# Shaping a minibinder against a HIT family hydrolase

A cysteine on a short helical stretch marks this site on the target, a HIT family hydrolase. Around it lie acidic side chains, a methionine and proline-bearing loops. Facing them is a three-helix minibinder of 92 residues. All structures and binding outcomes here are computed predictions, not measurements.

Target sequence: MSKNPICPFCAPANSEVILSNDHAFAIYDGYPVTPGHTLIVPKRHIASFFEATKEEQAAMFELLAEMRERLKSPPSSLSEMGETNKHSENTECLSIPDGYNIGINDGPAAGQTVMHMHIHLIPRYAGDTNDPRGGVRWIMPVKAPYWKKS

Starting binder: MSEEELKEFRALRKEVFQKALALLRRLKAQGASRAAIINLRISLQQIAYAKNKDELRKAVIFMSPQQPSFLETPQEFKQFEELMKELFALVA

In silico complex, binder last:
């Protein structure tokens, strides 16, 4: 017998929170599409970005910027795995993001499934796809490749 | 997660990471394509970001369909298959 889940964002475990400020916190996505895929989440349970106050919107964008800067450094866990071994100068396992996709699924028609809004910060690494053109347009796959002749 | 569970998880993540890193180094030494190297490095980073066993298992599972698209020689495929056997056994 299964139970309906409680809102996963209303009371995050302290160990999962990467950064926090007055109105928002950052956590890694539990189903990341790229390394470092982050969610920026308001502390208040609101379903839509457009229900947020100006202060809450500002707090979320502040954390977005801070997480982007943090993602330019390897995860802290890397040091625990012996990557800084004195006999190895292997920097090939270190990649910093070359770009980002940033978005919000606002409403069920846009694919929102958890009704506590969150901003996706998705790091991109050169070579992670064959052709990165289109970006967020790929939510509509037929129309996304506008550079092709119809 | 208890302190002991966290220590066990970190040890497991380290072992998974080190085995995948060994393959990365071997592929580089063998002249594997830039695409193969880049994508295995991305997998290594995904492993490093895992915060618990479920996330680690997912990172390993996603390597299985993604990495072969970038491998070119029978030797590379064999080495990758041997790695995946070890990793699946570890994260089972």
């Amino acid at each position: 017998m299964s139970k309906n889940p409680i809102c996963p964002f209303c009371a995050p475990a302290n160990s999962e929170v990467i950064l926090s400020n007055d109105h928002a916190f950052a956590i890694y996505d539990g189903y990341p599409v790229t390394p470092g895929h982050t969610l920026i989440v308001p502390k208040r349970h609101i379903a839509s970005f457009f229900e947020a106050t100006k202060e809450e919107q500002a707090a979320m964008f502040e954390l977005l910027a801070e997480m982007r800067e943090r993602l330019k450094s390897p995860p802290s866990s890397l040091s625990e795995m012996g990557e800084t071994n004195k006999h190895s100068e292997n920097t090939e396992c270190l990649s910093i993001p070359d770009g980002y996709n940033i978005g919000i699924n606002d409403g069920p028609a846009a694919g929102q499934t958890v009704m506590h809004m969150h901003i996706h910060l998705i790091p991109r690494y050169a070579g992670d796809t064959n052709d990165p053109r289109g970006g967020v347009r790929w939510i509509m796959p037929v129309k996304a490749p506008y550079w092709k002749k119809s | 997660m208890s302190e002991e569970e966290l220590k066990e998880f970190r040890a497991l993540r380290k072992e998974v990471f080190q085995k995948a890193l060994a393959l990365l180094r071997r592929l580089k030494a063998q002249g594997a394509s830039r695409a193969a190297i880049i994508n295995l490095r991305i997998s290594l980073q995904q492993i490093a970001y895992a915060k618990n066993k479920d996330e680690l298992r997912k990172a390993v599972i996603f390597m299985s369909p993604q990495q072969p698209s970038f491998l070119e020689t029978p030797q590379e495929f064999k080495q990758f298959e041997e790695l995946m056997k070890e990793l699946f056994a570890l994260v089972a």

Each round makes one or two swaps in the working design, the best binder so far.

## Helices 1 and 2 around the target's Cys93

It seems that Leu24Tyr, when placed in the starting design, is highly unfavorable to predicted binding. Leu24, on binder helix 1, only grazes the target's Cys93, and with tyrosine the binder cannot be placed reliably. There may be too little room for the ring. Leucine stays.

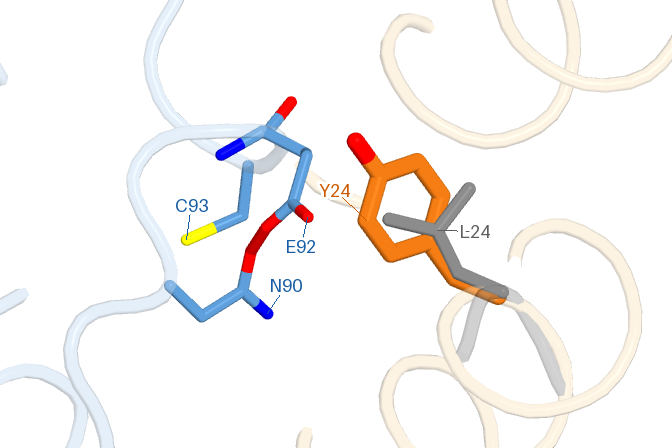
Leu24Tyr is overlaid on the earlier pose, with the old side chain gray, the new one orange and the target's Asn90, Glu92 and Cys93 blue. These views use one predicted model apiece and draw its polar contacts as dashes; the description keeps to bonds found in a majority of the models.

If Gln45Val is tested, it should come out behind the working design. On helix 2, Gln45 rests against the target's Pro35 and Ser95 and hydrogen bonds to the Ser95 backbone. Valine's side chain cannot make that bond, a plausible cost, though the variant's pose is too uncertain to check.

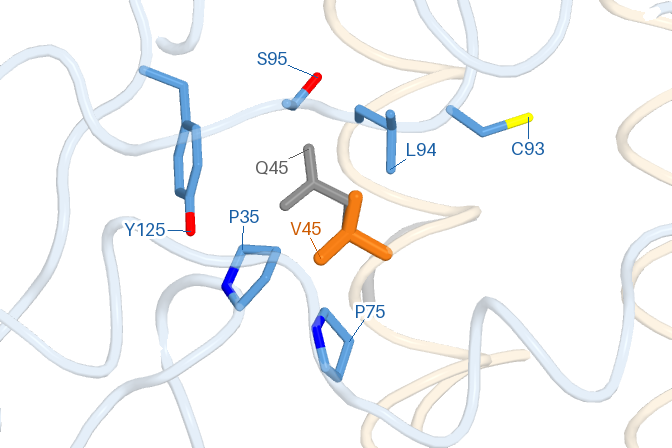
Gln45Val is shown near the target's Pro35, Cys93 and Ser95.

Let's talk about Arg41Gln. It greatly helps predicted binding and is carried forward. On helix 2, arginine hydrogen bonds to the backbone of the target's Glu92 and touches Cys93. Glutamine does both, while also bonding to the Leu94 backbone and packing against Ser95. An amide can both donate and accept hydrogen bonds, which may suit this exposed backbone.

The binder also shifts. Its Arg25 gains a salt bridge to the target's Glu92, its Arg34 bonds to the backbone of Ala126, and its Ile38 moves from Gly127 to Pro35. Some of the benefit may come from this new seating.

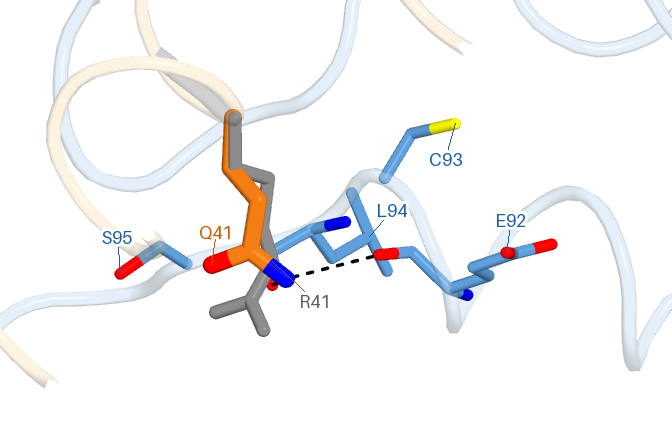
Arg41Gln is shown in the new pose, beside the target's Glu92, Cys93, Leu94 and Ser95.

The predicted affinity of the Leu21Pro variant, set against the working design, comes out far behind. Leu21 lies against the target's Glu92, while the proline variant yields no dependable complex. Proline lacks a backbone amide hydrogen and probably disrupts helix 1.

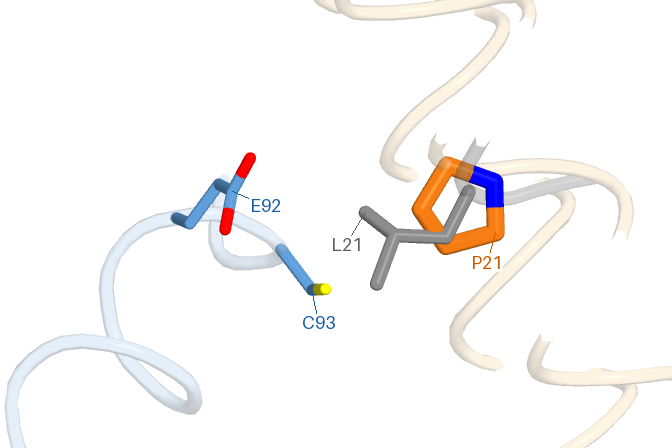
Leu21Pro is overlaid on the earlier pose, near the target's Glu92 and Cys93.

## The loop at Ala126 and the target's acidic residues

In this binder, Arg34Gln sharply reduces modelled binding. Arg34, on helix 2, reaches the backbone of the target's Ala126, whereas the shorter glutamine finds no lasting partner. The pose shifts, and the binder's Ile38 and Asn39 leave the target's Pro35. Arginine may tether this end of the helix, and it is retained.

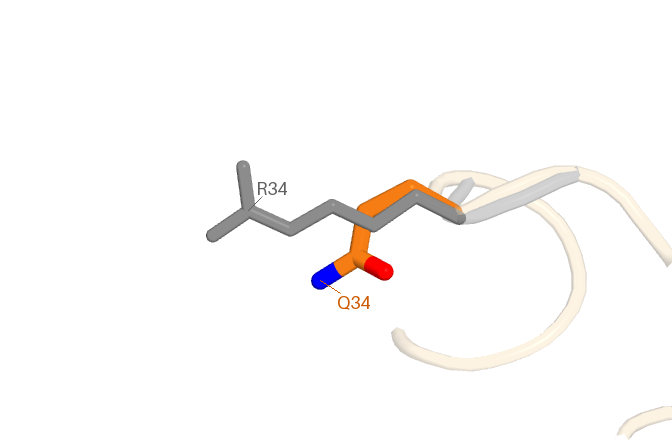
Arg34Gln is shown in the new pose, with no target residue close enough to draw.

It seems that Arg25Ala, when placed in the working design, is very unfavorable to computed binding. Arg25, on helix 1, both packs against the target's Glu92 and pairs with its charge. Alanine has neither the reach nor the charge, which may explain why no trustworthy pose emerges.

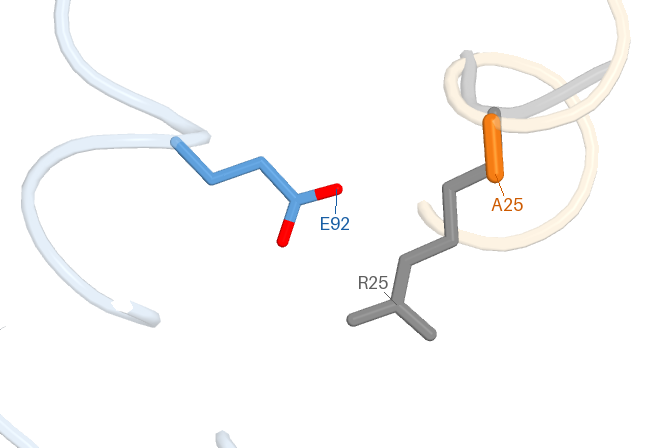
Arg25Ala is overlaid on the earlier pose, opposite the target's Glu92.

If Ser69Trp is tested, it should trail the working design. Ser69, on helix 3, sits against the target's Pro32, but tryptophan lies on Asp128, Thr129 and Asn130 instead. The binder moves, and its Arg34 loses the bond to the target's Ala126. The large ring appears to buy its contacts at the expense of the overall fit.

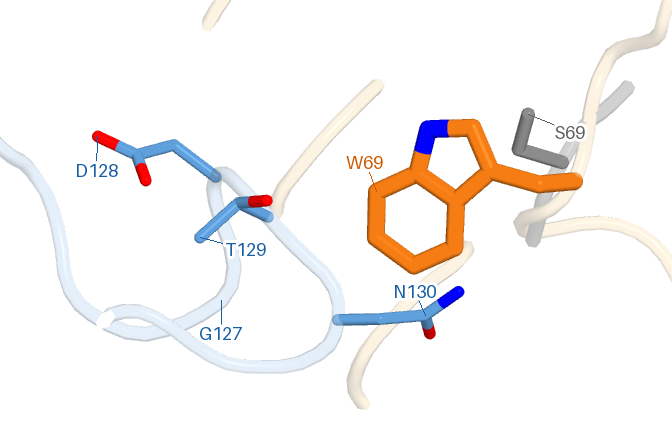
Ser69Trp is shown in the new pose, by the target's Gly127, Asp128, Thr129 and Asn130.

## From the target's Arg70 to Ser95

Let's talk about Arg13Lys together with Gln46Met. The pair badly hurts predicted binding. On helix 1, Arg13 forms a salt bridge with the target's Glu80 and touches Met81. On helix 2, Gln46 hydrogen bonds to the target's Arg70. Lysine keeps the charge with less reach, and methionine gives up the amide. The variant has no reliable pose, and neither swap can be blamed alone.

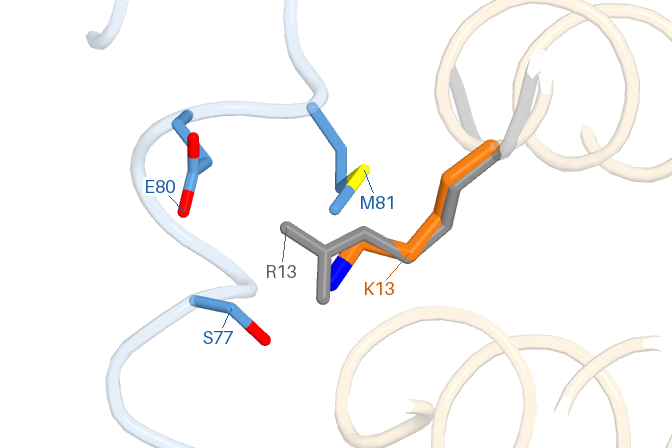
Arg13Lys is overlaid on the earlier pose, near the target's Ser77, Glu80 and Met81.

The computed affinity of the Gln41Ile variant falls far behind that of the working design. Gln41 bonds to the target backbone at Glu92 and Leu94, and with isoleucine the binder's placement becomes uncertain. A branched hydrocarbon would likely leave those polar groups without a partner.

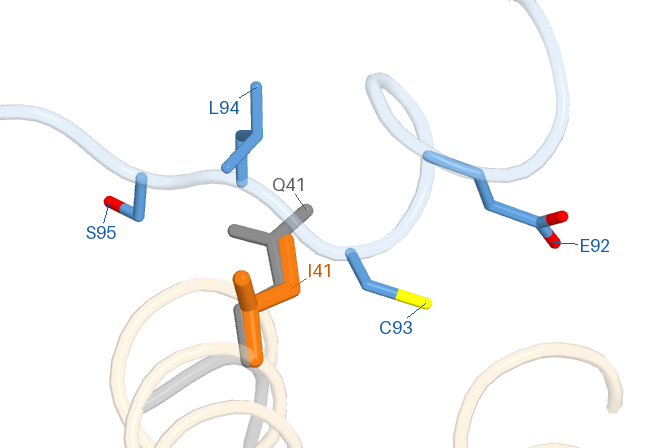
Gln41Ile is overlaid on the earlier pose, along the target's Glu92 to Ser95.

In this binder, Tyr49Arg boosts predicted binding, and it joins the working design. The helix 2 tyrosine lies against the target's Arg70 and Pro75 and bonds to the Ser73 backbone. Arginine preserves these contacts and adds a bond to the Arg70 backbone, while the binder's Gln45 gains contact with Pro75. Two positive charges now sit close together, but the added contacts apparently outweigh the repulsion.

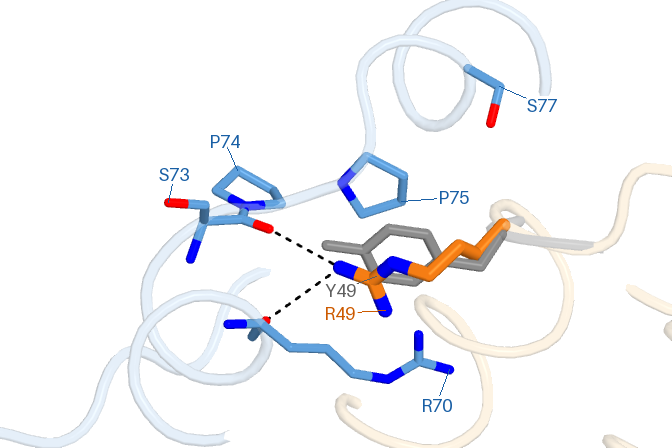
Tyr49Arg is shown with the target's Arg70, Ser73 and Pro75.

## Between the target's Tyr28 and Glu92

It seems that Gln66Phe, when placed in the working design, is unfavorable to modelled binding. Gln66, on helix 3, touches the target's Tyr28 and bonds to the backbone of Asp29. Phenylalanine keeps only the Tyr28 contact, and the binder's Lys58 loses its bonds to the target backbone at Asn14 and Val17. New contacts elsewhere do not appear to repay these losses.

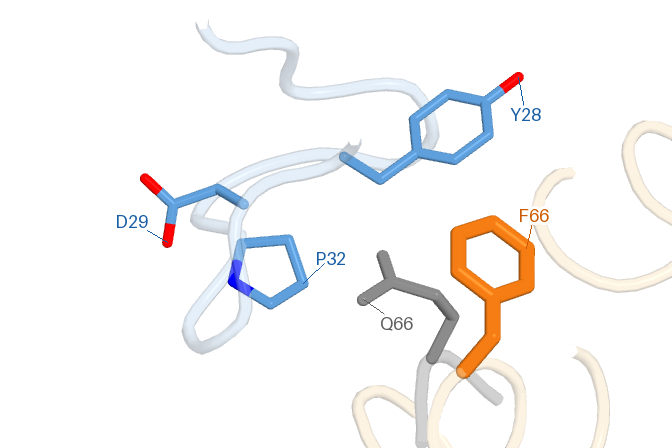
Gln66Phe is shown beside the target's Tyr28, Asp29 and Pro32.

If Gln41His and Ile42Phe are tested together, they should come out far behind the working design. Histidine packs along the target's Cys93 to Ser95 and hydrogen bonds to Ser95, but lacks glutamine's bond to the Glu92 backbone. Next door, Ile42 touches the target's Pro35, and phenylalanine spreads onto Tyr28 and Gly36 too. Meanwhile, the binder's Leu21 and Arg25 stop packing against Glu92. The two rings may prop the interface apart, though their effects cannot be separated.

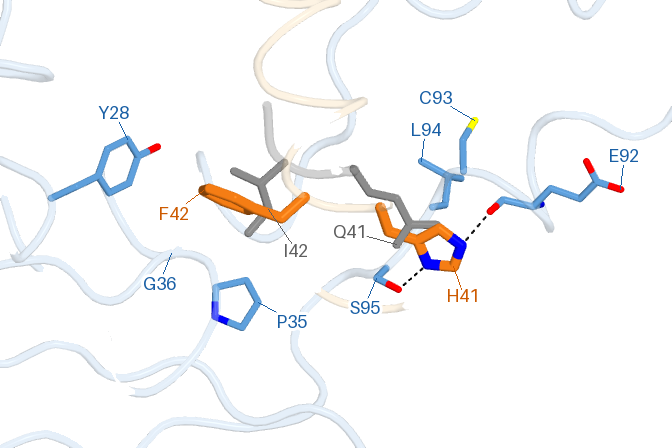
Gln41His and Ile42Phe are shown with the target's Tyr28, Pro35, Gly36 and Glu92 to Ser95.

Let's talk about Arg25Leu. It hurts predicted binding. Leucine still leans on the target's Glu92 but cannot form arginine's salt bridge. The binder's Lys28 takes up that pairing, while its Leu21 loses contact with the glutamate. Read alongside the larger setback with alanine, this suggests that both packing and charge matter at position 25.

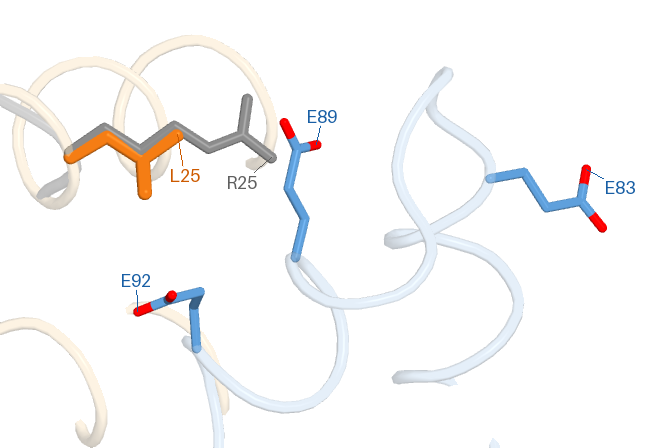
Arg25Leu is shown near the target's Glu83, Glu89 and Glu92.

The modelled affinity of the variant with Gln46Asp and Ser69His, set against the working design, comes out ahead, and both swaps are kept. At this stage Gln46 hydrogen bonds to the target's Tyr28. Aspartate retains that bond and adds a salt bridge to Arg70. On helix 3, histidine holds serine's contact with the target's Pro32, which tryptophan gives up, and also touches Tyr31 and bonds to the Gly30 backbone. Either swap, or both, could account for the gain.

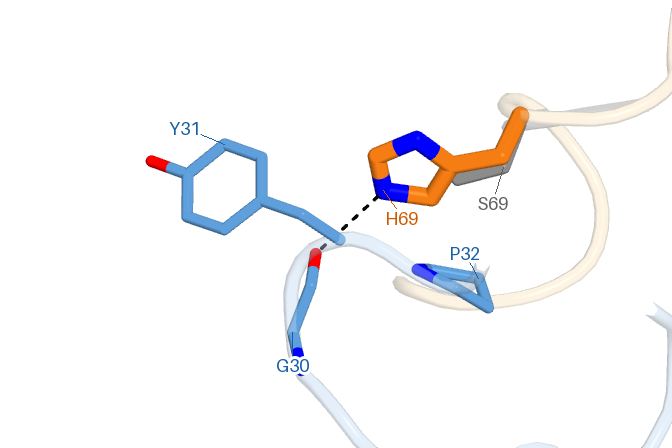
Ser69His is shown against the target's Gly30, Tyr31 and Pro32.

## The binding faces of helices 2 and 3

In this binder, Lys14Arg with Gln45Trp does not appreciably alter predicted binding, and neither is adopted. On helix 1, arginine keeps lysine's contact with the target's Met81 and adds a bond to the Glu80 backbone. Gln45 by now touches the target's Pro75 and bonds to the Cys93 backbone. Tryptophan does the same and covers much more, including Pro74, Leu78 and Ile96. However, the binder's Phe17 and Leu44 leave Cys93, and its Gln41 loses the Glu92 bond, so gains and losses may cancel.

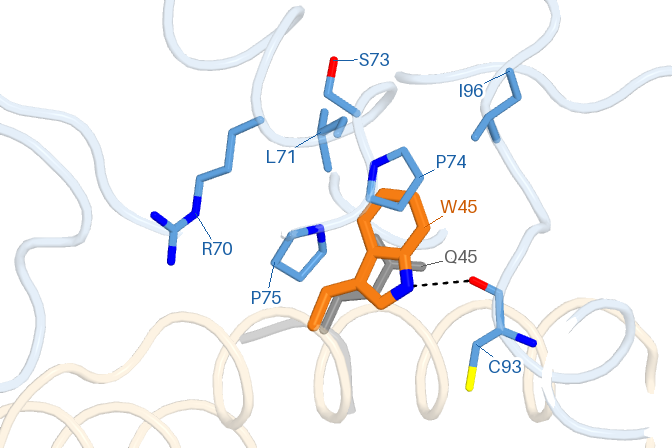
Gln45Trp is shown among the target's Ser73, Pro74, Pro75, Cys93 and Ile96.

It seems that Gln41Phe, when placed in the working design, is unfavorable to computed binding. The ring meets the target's Leu78 and Leu94 but forfeits glutamine's backbone bonds. The binder's Phe17 and Leu44 also lose their packing on the target's Cys93, and its Gln45 loses the bond there. Hydrophobic contact looks like a poor substitute for hydrogen bonding at this position.

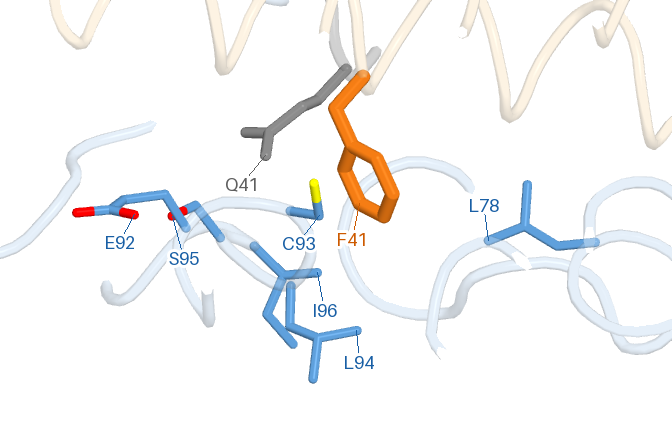
Gln41Phe is shown near the target's Leu78, Cys93 and Leu94.

If Gln41Lys and Phe62Arg are tested together, they should come out about level with the working design, which stays unchanged. Lysine drops the bond to the target's Glu92 but keeps the one to the Leu94 backbone. On helix 3, Phe62 covers the target's Glu16, Val17, Ile18 and Tyr28. Arginine keeps all but Val17 and bonds to the Ser15 backbone, though it approaches the positive Arg70. The binder's Lys58 also loses its backbone bonds. Both swaps may be neutral, or one may offset the other.

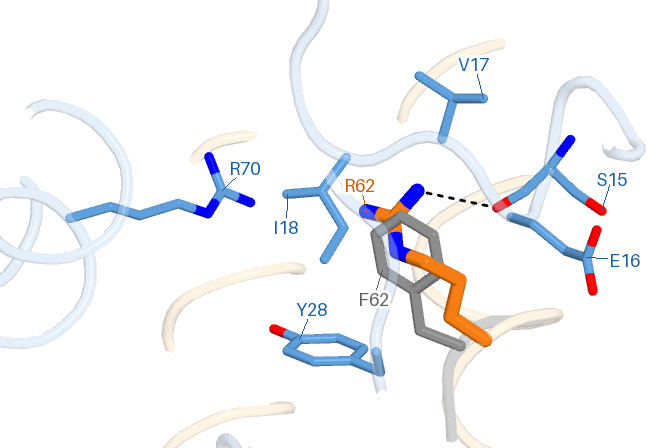
Phe62Arg is shown with the target's Ser15 to Ile18, Tyr28 and Arg70.

## The whole interface

The best design carries Arg41Gln, Gln46Asp, Tyr49Arg and Ser69His, and is predicted to bind far better than the start, in a confidently modelled complex.

Final binder: MSEEELKEFRALRKEVFQKALALLRRLKAQGASRAAIINLQISLQDIARAKNKDELRKAVIFMSPQQPHFLETPQEFKQFEELMKELFALVA

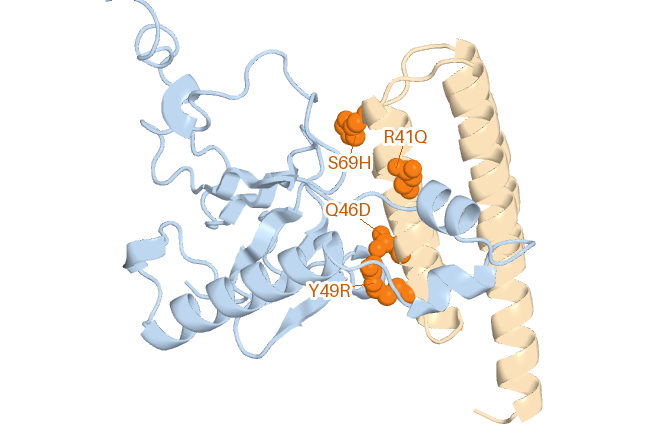
The final complex shows the target in pale blue and the binder in pale orange, with side chains that differ from the start as orange spheres.

The predictions favor a binder whose polar side chains reach the target's exposed backbone. On helix 2, that means glutamine at 41 for the target's Glu92 and Leu94, a hydrogen-bonding residue at 45 for Cys93, and arginines at 34 for Ala126 and at 49 for Arg70 and Ser73. On helix 3, it means glutamine at 66 for Asp29. They also favor arginine at 25 opposite the target's Glu92 and, as a pair, aspartate at 46 by Arg70 and histidine at 69 by Pro32.

Hydrophobic packing accompanies these bonds, with the binder's Phe17, Leu21 and Leu44 around the target's Cys93, and its Ile38 and Ile42 on Pro35. The predictions disfavor proline at 21, large rings at 24 and 69, a shorter neutral side chain at 34, and nonpolar replacements at 25, 41 and 66. Added bulk seems to bring little when it displaces contacts that neighboring residues already make.